Shaping a minibinder against EIIAB-Man

The target is EIIAB-Man from Cardiobacteriaceae.

Target sequence: MIHLIICGHGQIADGLLSGLKLLAGEVNACHSLNFPEGMSSESLAQSLRNIVAACQDKPILIFTDIMGGTPFRQAALIANERPDCEIISGMNLPMLIEAVMERDEAENVADFAENLVQNTRDSIARYSALLQSRIKNNPVVIDDDGI

Starting binder: PSMKERVDSLLAGADELERKDLAPSVRLTVKLAKGLVKKLARENKEDTPNVRQQLDLYQDMVDFSFMVS

Here is the predicted structure of the unmutated complex.
Amino acid sequence: MIHLIICGHGQIADGLLSGLKLLAGEVNACHSLNFPEGMSSESLAQSLRNIVAACQDKPILIFTDIMGGTPFRQAALIANERPDCEIISGMNLPMLIEAVMERDEAENVADFAENLVQNTRDSIARYSALLQSRIKNNPVVIDDDGI
Amino acid sequence: PSMKERVDSLLAGADELERKDLAPSVRLTVKLAKGLVKKLARENKEDTPNVRQQLDLYQDMVDFSFMVS
Repeated sequence: MIHLIICGHGQIADGLLSGLKLLAGEVNACHSLNFPEGMSSESLAQSLRNIVAACQDKPILIFTDIMGGTPFRQAALIANERPDCEIISGMNLPMLIEAVMERDEAENVADFAENLVQNTRDSIARYSALLQSRIKNNPVVIDDDGI
Repeated sequence: PSMKERVDSLLAGADELERKDLAPSVRLTVKLAKGLVKKLARENKEDTPNVRQQLDLYQDMVDFSFMVS
């Protein structure tokens, strides 16, 4: 089973885990780590390494908010040391739901992460564009012959 | 309606939606709702307040998907 780690700025990781549990019910092997105001990069790094150590030899997928932010950079240091660890930036709730539903079928964490990234692009939508897509998908049929 | 009736209705609605030509974001929403309903049905045997709340959330996803399809 791939272990999931949610790590981001402020309280975003706890918030996302809370929403995930509300929608999906019981969620195992899923850890949250906040990077709130006042926490040092060193403290975040240590906390992240402690969670990773508790995962032992299991594959790990780390979800982060902003690419290049402290959570992302500290996760990258771990992923460089460990081949069965992968990172996604720009996480959202649909991505986490899919991860929980699909991780048991995954054989490779990097391929699993790539599929999540591809699918999650579809989760980001603008409301009025959705209405325009509806019109295009159900075009008005016009009879050229008239009568 | 019972938990079973709600689950069956949601799965039937999701199956109907999957036969439509959906916008990609709507298709993903339907896929997620269907998976969540199946997970709930596997993991729960009783119609508890938490189960009802989860079913309400899945119903919202399916209802919106019908509205925009």

Every structure and every effect on binding described here is a computational prediction, and none is a measurement.

What happens when the starting binder takes Ala23 to His, Ser25 to Ala and Leu57 to Met?

Prediction: This mutant is predicted to bind better. It becomes the template, the best design so far, on which the next edits are made and judged. Loop residue 23 goes from grazing the target to resting on its Leu130. In helix 2, Ala25 settles against the target's Ser123, and in helix 3, Met57 extends a contact with the target's Leu23 to Leu22. The binder's Lys31 gains a salt bridge to Glu102, though its Leu28 leaves Asp122 and its Gln54 loses a hydrogen bond. Closer packing may explain the gain, but no edit can be credited alone.

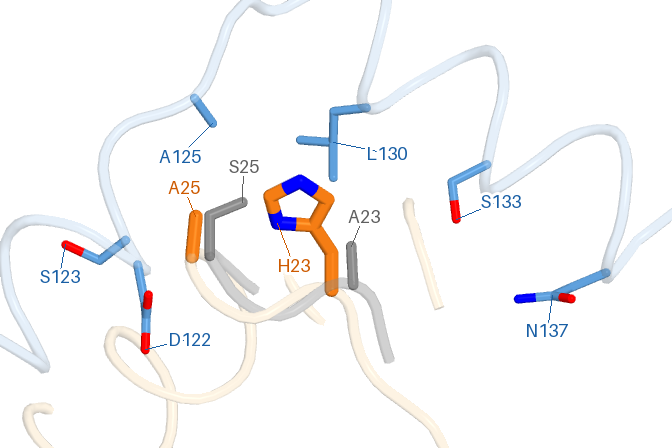
Ser25 to Ala and Ala23 to His near the target's Asp122, Ser123 and Leu130, with old side chains gray, new ones orange and target residues blue. These views use one predicted model apiece and draw its polar contacts as dashes; the text follows the consensus of the predictions, so the two can differ.

How do His23 to Gln, Val26 to Thr and Met67 to Trp compare?

Prediction: Modelled binding is about the same, so the template stays. Gln23 still lies against the target's Leu130 and adds a hydrogen bond to its Ser133, while Trp67 packs against its Leu131 and Arg134. However, the more polar Thr26 only brushes Leu130, and the binder's Ser69 loses a backbone hydrogen bond. Gains and losses may cancel.

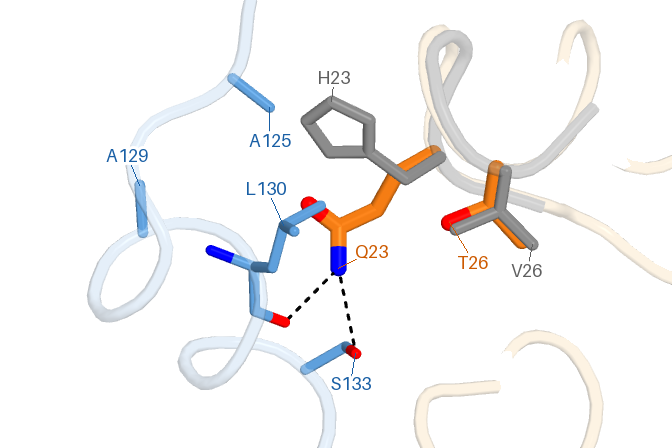
His23 to Gln and Val26 to Thr beside the target's Leu130 and Ser133.

What follows from Gly13 to Ala, Val37 to Thr and Gln54 to Arg?

Prediction: The mutant is expected to bind better, and all three edits are carried forward. Gln54 only skimmed the target from Lys21 to Gly25, whereas the long Arg54 hydrogen-bonds to the backbone of Ala24. The binder's Ser69 loses its bond to Asn138. Positions 13 and 37 have no steady target contact before or after, but could matter through the fold, since alanine suits a helix better than glycine.

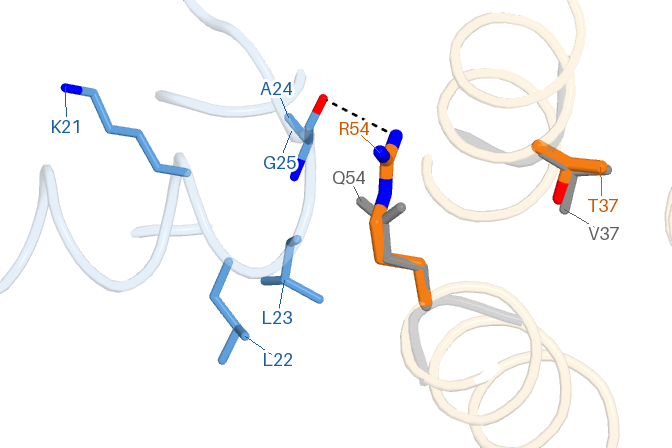
Gln54 to Arg and Val37 to Thr, with the target's Lys21 through Gly25.

What do Ser2 to Thr, Glu18 to Gln and Gly35 to Leu do?

Prediction: Predicted binding is better, making this the new template. Gly35, in helix 2, had no side chain to offer the target's Met101, and Leu35 now packs against it. This hydrophobic pairing is a plausible source of the gain, as positions 2 and 18 make no lasting target contact, but it is not tested alone.

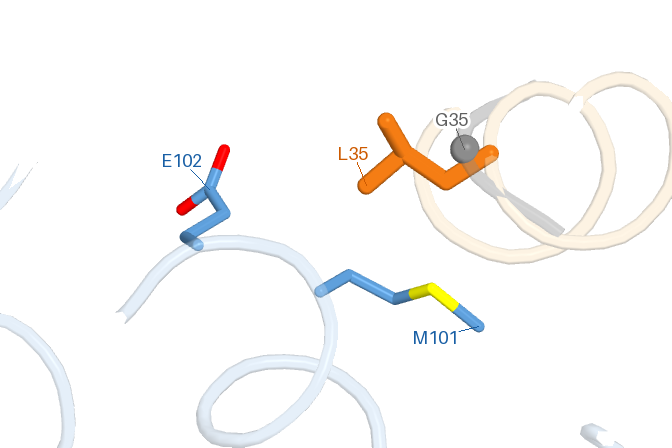
Gly35 to Leu next to the target's Met101 and Glu102.

Where do Lys39 to Ile, Arg54 to Lys and Met67 to Thr lead?

Prediction: The mutant is predicted to bind far worse and is set aside. No reliable bound structure emerges, so only the old contacts offer clues. Lys39 lay against the target's Met101 and hydrogen-bonded to the backbone of its Ala24 and Glu26, bonds an isoleucine side chain cannot make. Lys54 might also fail to replace arginine's bond to Ala24. Met67 was only lightly engaged.

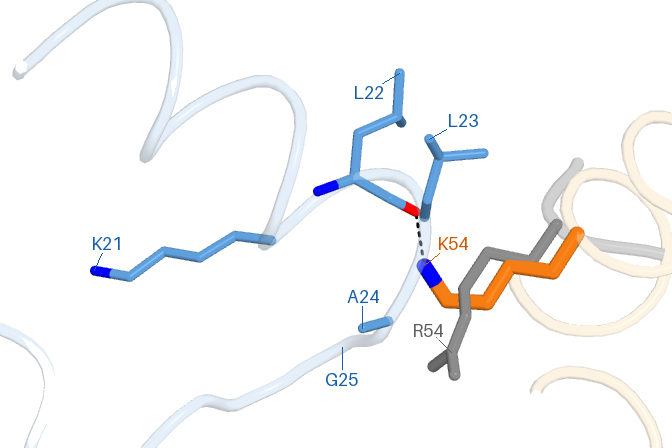
Arg54 to Lys, with the target's Lys21 through Gly25.

What is the effect of Leu32 to Phe, Glu43 to Lys and Arg54 to Phe?

Prediction: Binding is computed to be far worse, and the template is unchanged. Phe32 meets the same target residues as leucine, Pro94, Ile97 and Glu98, but the binder's Leu36 loses Ile97, perhaps displaced by the ring. Phe54 rests on the target's Gly25 and cannot supply arginine's hydrogen bond. Lys43 gives up glutamate's faint contact with Ala24 and Glu26.

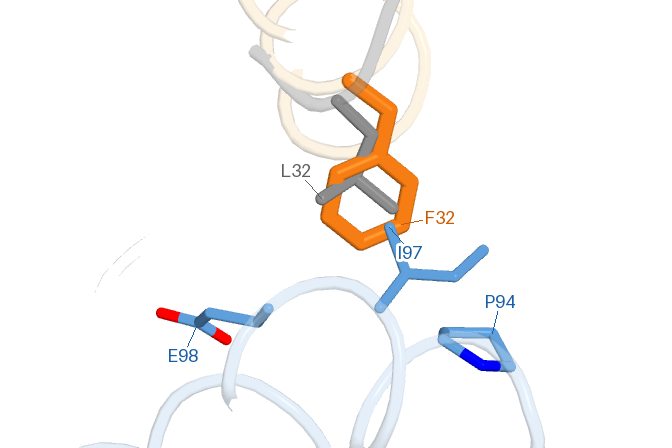
Leu32 to Phe beside the target's Pro94, Ile97 and Glu98.

How does the binder fare with Leu35 to Gln, Leu36 to Ile and Tyr58 to Met?

Prediction: It is predicted to bind worse, so the edits are dropped. Gln35 stays on the target's Met101 and adds a hydrogen bond to Glu102, while Ile36 trades the target's Ala24 for Leu23. Met58 lacks a hydroxyl and loses tyrosine's bond to the Leu23 backbone, and the binder's Arg54 lets go of Ala24. These backbone bonds may be worth more than the new one.

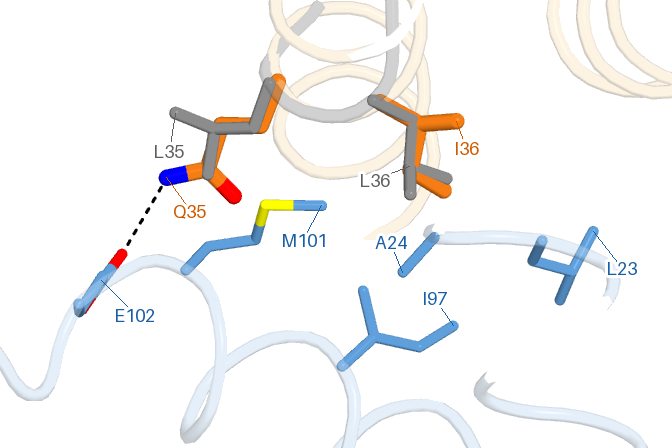
Leu36 to Ile and Leu35 to Gln, with the target's Leu23, Ala24, Ile97, Met101 and Glu102.

What about His23 to Ser, Ala25 to Ser and Met57 to Ala?

Prediction: Expected binding is worse, and the template stands. Ser23 hardly reaches the target's Leu130, Ser25 loses alanine's fit against Ser123, and Ala57 keeps only a trace of methionine's contact with Leu22 and Leu23. The binder's Arg54 gains a bond to the Leu23 backbone, apparently too little to offset the looser packing.

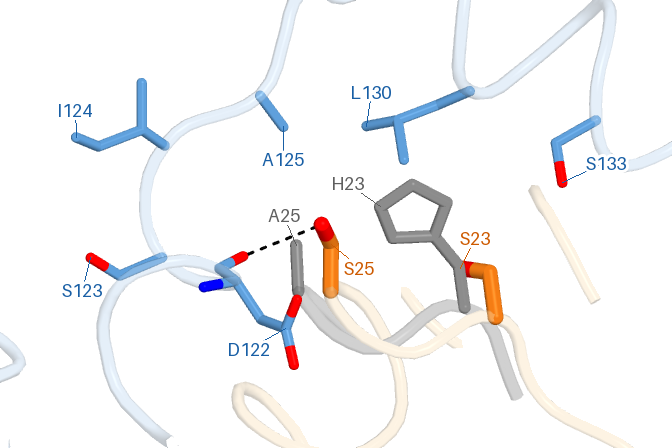
Ala25 to Ser and His23 to Ser near the target's Asp122, Ser123 and Leu130.

What comes of Lys31 to Ala, Leu32 to Val and Glu43 to Ala?

Prediction: This mutant is modelled to bind far worse and is not kept. Ala31 loses the salt bridges to the target's Glu98 and Glu102. The shorter Val32 retains Ile97 but not Pro94 or Glu98, and Ala43 makes no steady contact. Although the binder's Leu36 picks up the target's Leu23, losing charge pairing and packing together probably outweighs it.

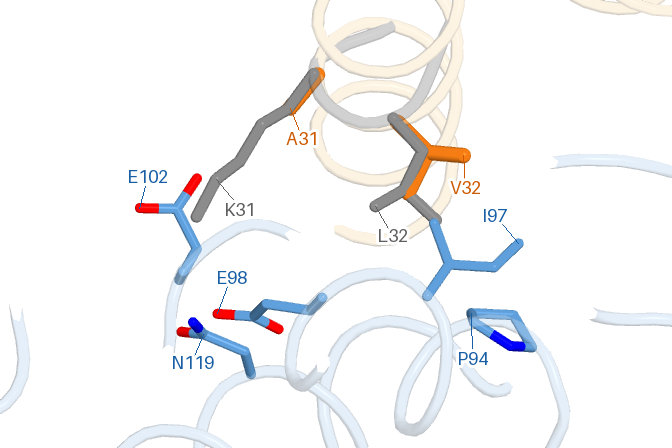
Leu32 to Val and Lys31 to Ala, with the target's Pro94, Ile97, Glu98 and Glu102.

How do Leu36 to His, Glu43 to Lys and Gln53 to Lys play out?

Prediction: Far worse binding is predicted, with no dependable placement on the target, and the template remains. Leu36 sat among the target's nonpolar Ala24, Ile97 and Met101, where a polar histidine would probably fit poorly. Glu43 and Gln53 had only glancing contacts, though the added positive charge could also contribute.

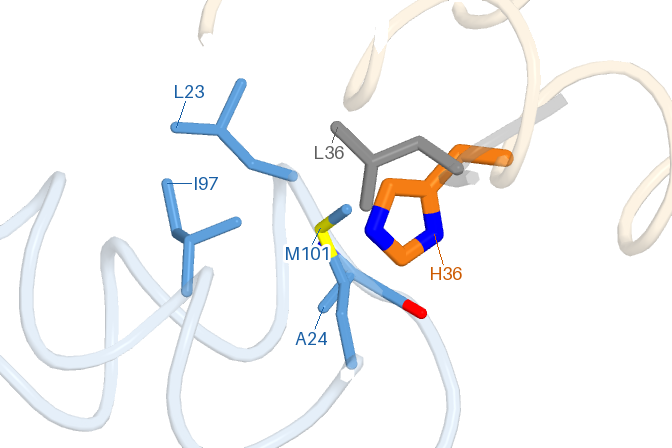
Leu36 to His, with the target's Leu23, Ala24, Ile97 and Met101.

What results from His23 to Tyr, Met57 to Trp and Val68 to His?

Prediction: The mutant is expected to bind far worse and is discarded. His23 rested on the target's Leu130 and Met57 on its Leu22 and Leu23, while Val68 grazed Leu131 and Arg134. All three replacements are bulkier, so crowding is possible, but there is no trustworthy model of the complex to show it.

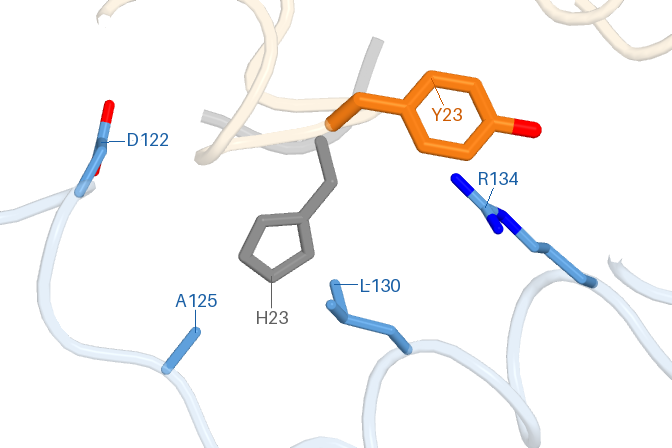
His23 to Tyr near the target's Asp122, Ala125, Leu130 and Arg134.

What changes with Pro24 to Tyr, Leu32 to Ile and Ser69 to Tyr?

Prediction: Computed binding is worse, leaving the template in place. Tyr24 lies against the target's Asp122, as proline did. Ile32 holds Pro94 and Ile97 but loses Glu98, and Tyr69 drops a faint contact with Asn138. The binder's Leu28 gains Pro94, Glu98 and Asn119 while its Ala25 leaves Ser123, suggesting that helix 2 shifts into a less favorable position.

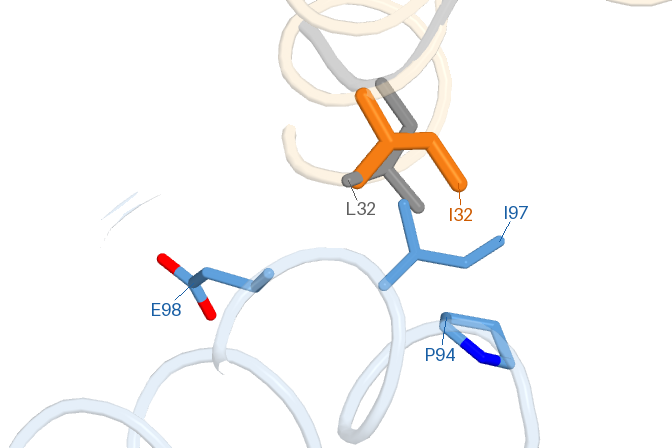
Leu32 to Ile beside the target's Pro94, Ile97 and Glu98.

How does a mutant with Leu28 to Phe, Leu36 to Ile and Val68 to Lys do?

Prediction: It is predicted to bind far worse and goes no further. Leu28 packed against the target's Ser123, and Phe28 also spreads over Pro94, Asn119, Thr120 and Asp122. Yet the binder's Ala25 loses Ser123, and Ile36 keeps only Met101, losing Ala24 and Ile97. Lys68, like valine, only skims the target. The larger ring may gain its contacts at its neighbors' expense.

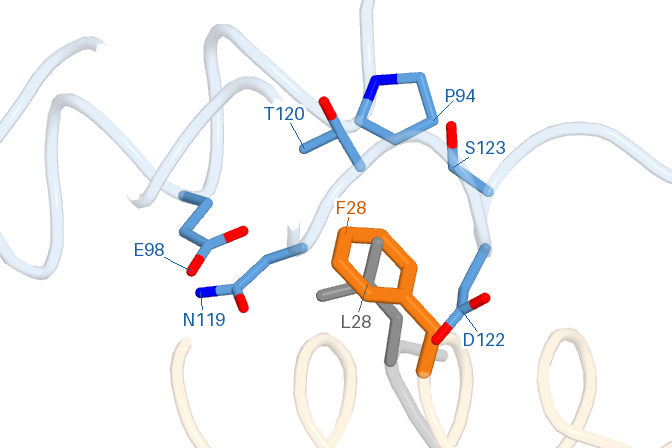
Leu28 to Phe among the target's Pro94, Asn119, Thr120, Asp122 and Ser123.

What happens with Leu35 to Phe, Phe64 to Tyr and Val68 to Ile?

Prediction: The template is retained, as the mutant is modelled to bind worse. Phe35 reaches beyond the target's Met101 to Ile97 and Val100. The binder's Leu36 and Lys39 lose Met101, while its Lys31 gains that contact and Leu36 picks up Leu23. In helix 3, Tyr64 loosens phenylalanine's contact with the target's Tyr127, and Ile68 settles against Arg134. Disturbed packing at Met101 or Tyr127 could account for the decline.

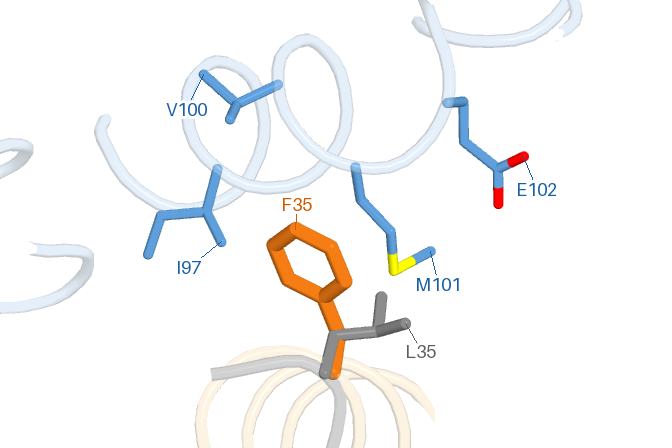
Leu35 to Phe, with the target's Ile97, Val100, Met101 and Glu102.

What do His23 to Glu, Ala25 to Ser and Leu35 to Gly bring?

Prediction: Predicted binding is worse, so none is adopted. Glu23 keeps the target's Leu130 and hydrogen-bonds to Ser133, but Ser25 again loses its seat on Ser123. Gly35 scarcely meets Met101, and the binder's Leu36 and Lys39 lose that residue too. This fits the idea that leucine at 35 helps organize the packing around Met101.

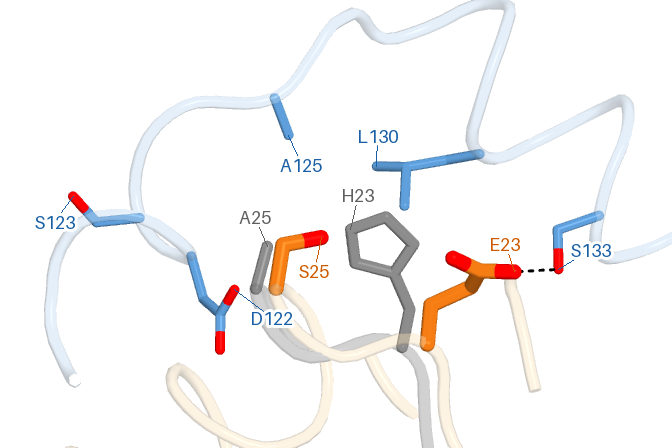
His23 to Glu and Ala25 to Ser near the target's Ser123, Leu130 and Ser133.

Where do Pro24 to Glu, Lys31 to Arg and Leu36 to Ile leave the binder?

Prediction: It is expected to bind far worse, and the template holds. Glu24 replaces a neutral residue with a negative charge beside the target's Asp122, a likely repulsion. Arg31 keeps the salt bridge to Glu98 but not to Glu102, and Ile36 retains only Met101. The binder's Leu28 gains Thr120, seemingly little compensation.

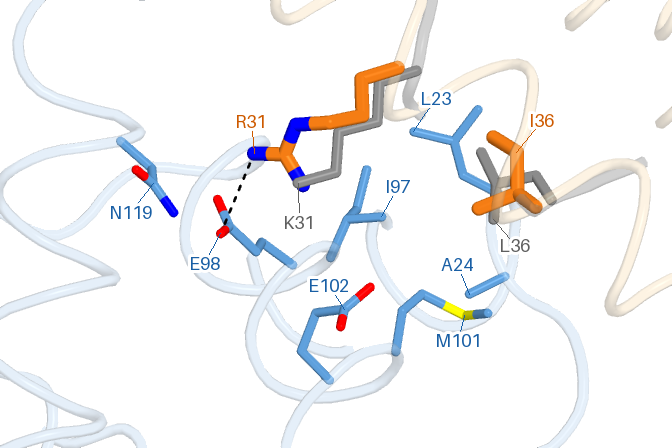
Leu36 to Ile and Lys31 to Arg, with the target's Ala24, Ile97, Glu98, Met101 and Glu102.

How do Pro24 to Ser, Leu36 to Val and Arg54 to Thr affect binding?

Prediction: The mutant is computed to bind worse and is not carried forward. Ser24 stays against the target's Asp122 and adds a hydrogen bond to its backbone. Thr54 swaps the bond to Ala24 for one to the Leu22 backbone and packs against Leu23. The shorter Val36 loses the target's Ile97, which may matter more than these additions.

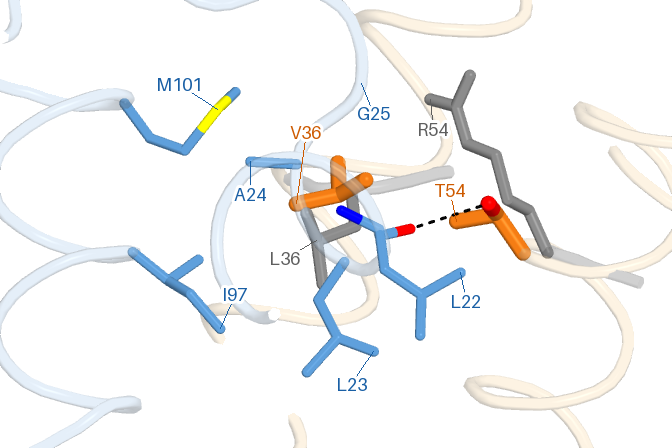
Leu36 to Val and Arg54 to Thr, with the target's Leu22, Leu23, Ala24, Ile97 and Met101.

What follows from Arg54 to Pro, Met57 to Asp and Val68 to Asp?

Prediction: Binding is predicted to be far worse, with no credible bound arrangement, so the template stays. All three edits fall in helix 3. Proline cannot make arginine's bond to the target's Ala24 and may break the helix. Asp57 puts a charge where methionine met the target's Leu22 and Leu23, and Asp68 adds another at a lightly engaged position.

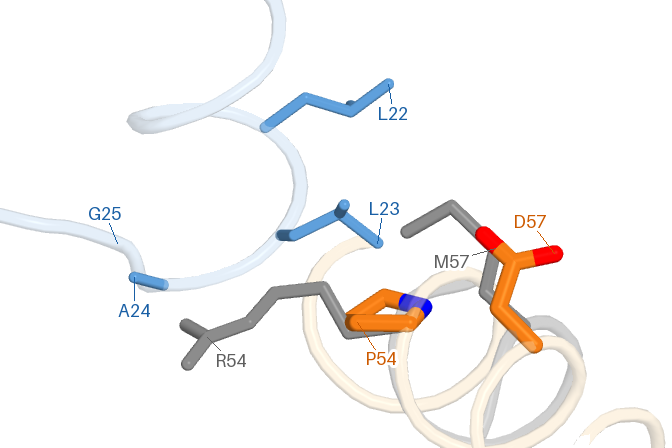
Arg54 to Pro and Met57 to Asp, with the target's Leu22 through Gly25.

The best design overall is the template from the fourth mutant, carrying Thr2, Ala13, Gln18, His23, Ala25, Leu35, Thr37, Arg54 and Met57. It is predicted to bind far better than the starting binder, and its interface is modelled with confidence.

Final binder: PTMKERVDSLLAAADELQRKDLHPAVRLTVKLAKLLTKKLARENKEDTPNVRQRLDMYQDMVDFSFMVS

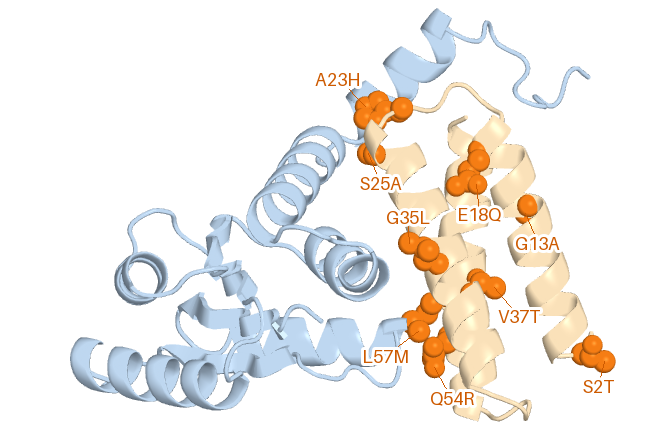
The whole final complex, with the target pale blue, the binder pale orange and side chains that differ from the start as orange spheres.

Because the edits came in groups, the preference at any single position is an inference. The predictions favor a hydrophobic core on the binder's helix 2, with leucines at 32, 35 and 36 covering the target's Pro94, Ile97 and Met101. Beside it, they favor Lys31 to pair with the target's Glu98 and Glu102, and the compact, nonpolar Pro24, Ala25 and Leu28 against its Asp122 and Ser123.

The target's backbone from Leu23 to Glu26 appears to want hydrogen-bond donors with reach, supplied by the binder's Lys39, Arg54 and Tyr58. A flexible, nonpolar Met57 suits the target's Leu22 and Leu23, and Phe64 suits its Tyr127. The binder's position 23 seems to need a mid-sized side chain that reaches Leu130, either histidine or possibly glutamine.

The predictions argue against aromatic rings or β-branched residues in place of the helix 2 leucines, negative charge near the target's Asp122 or its Leu22 and Leu23, proline within helix 3, and giving up the backbone hydrogen bonds. They favor side chains that fill a gap while preserving neighboring contacts, since many mutants that add a contact are still predicted to bind worse.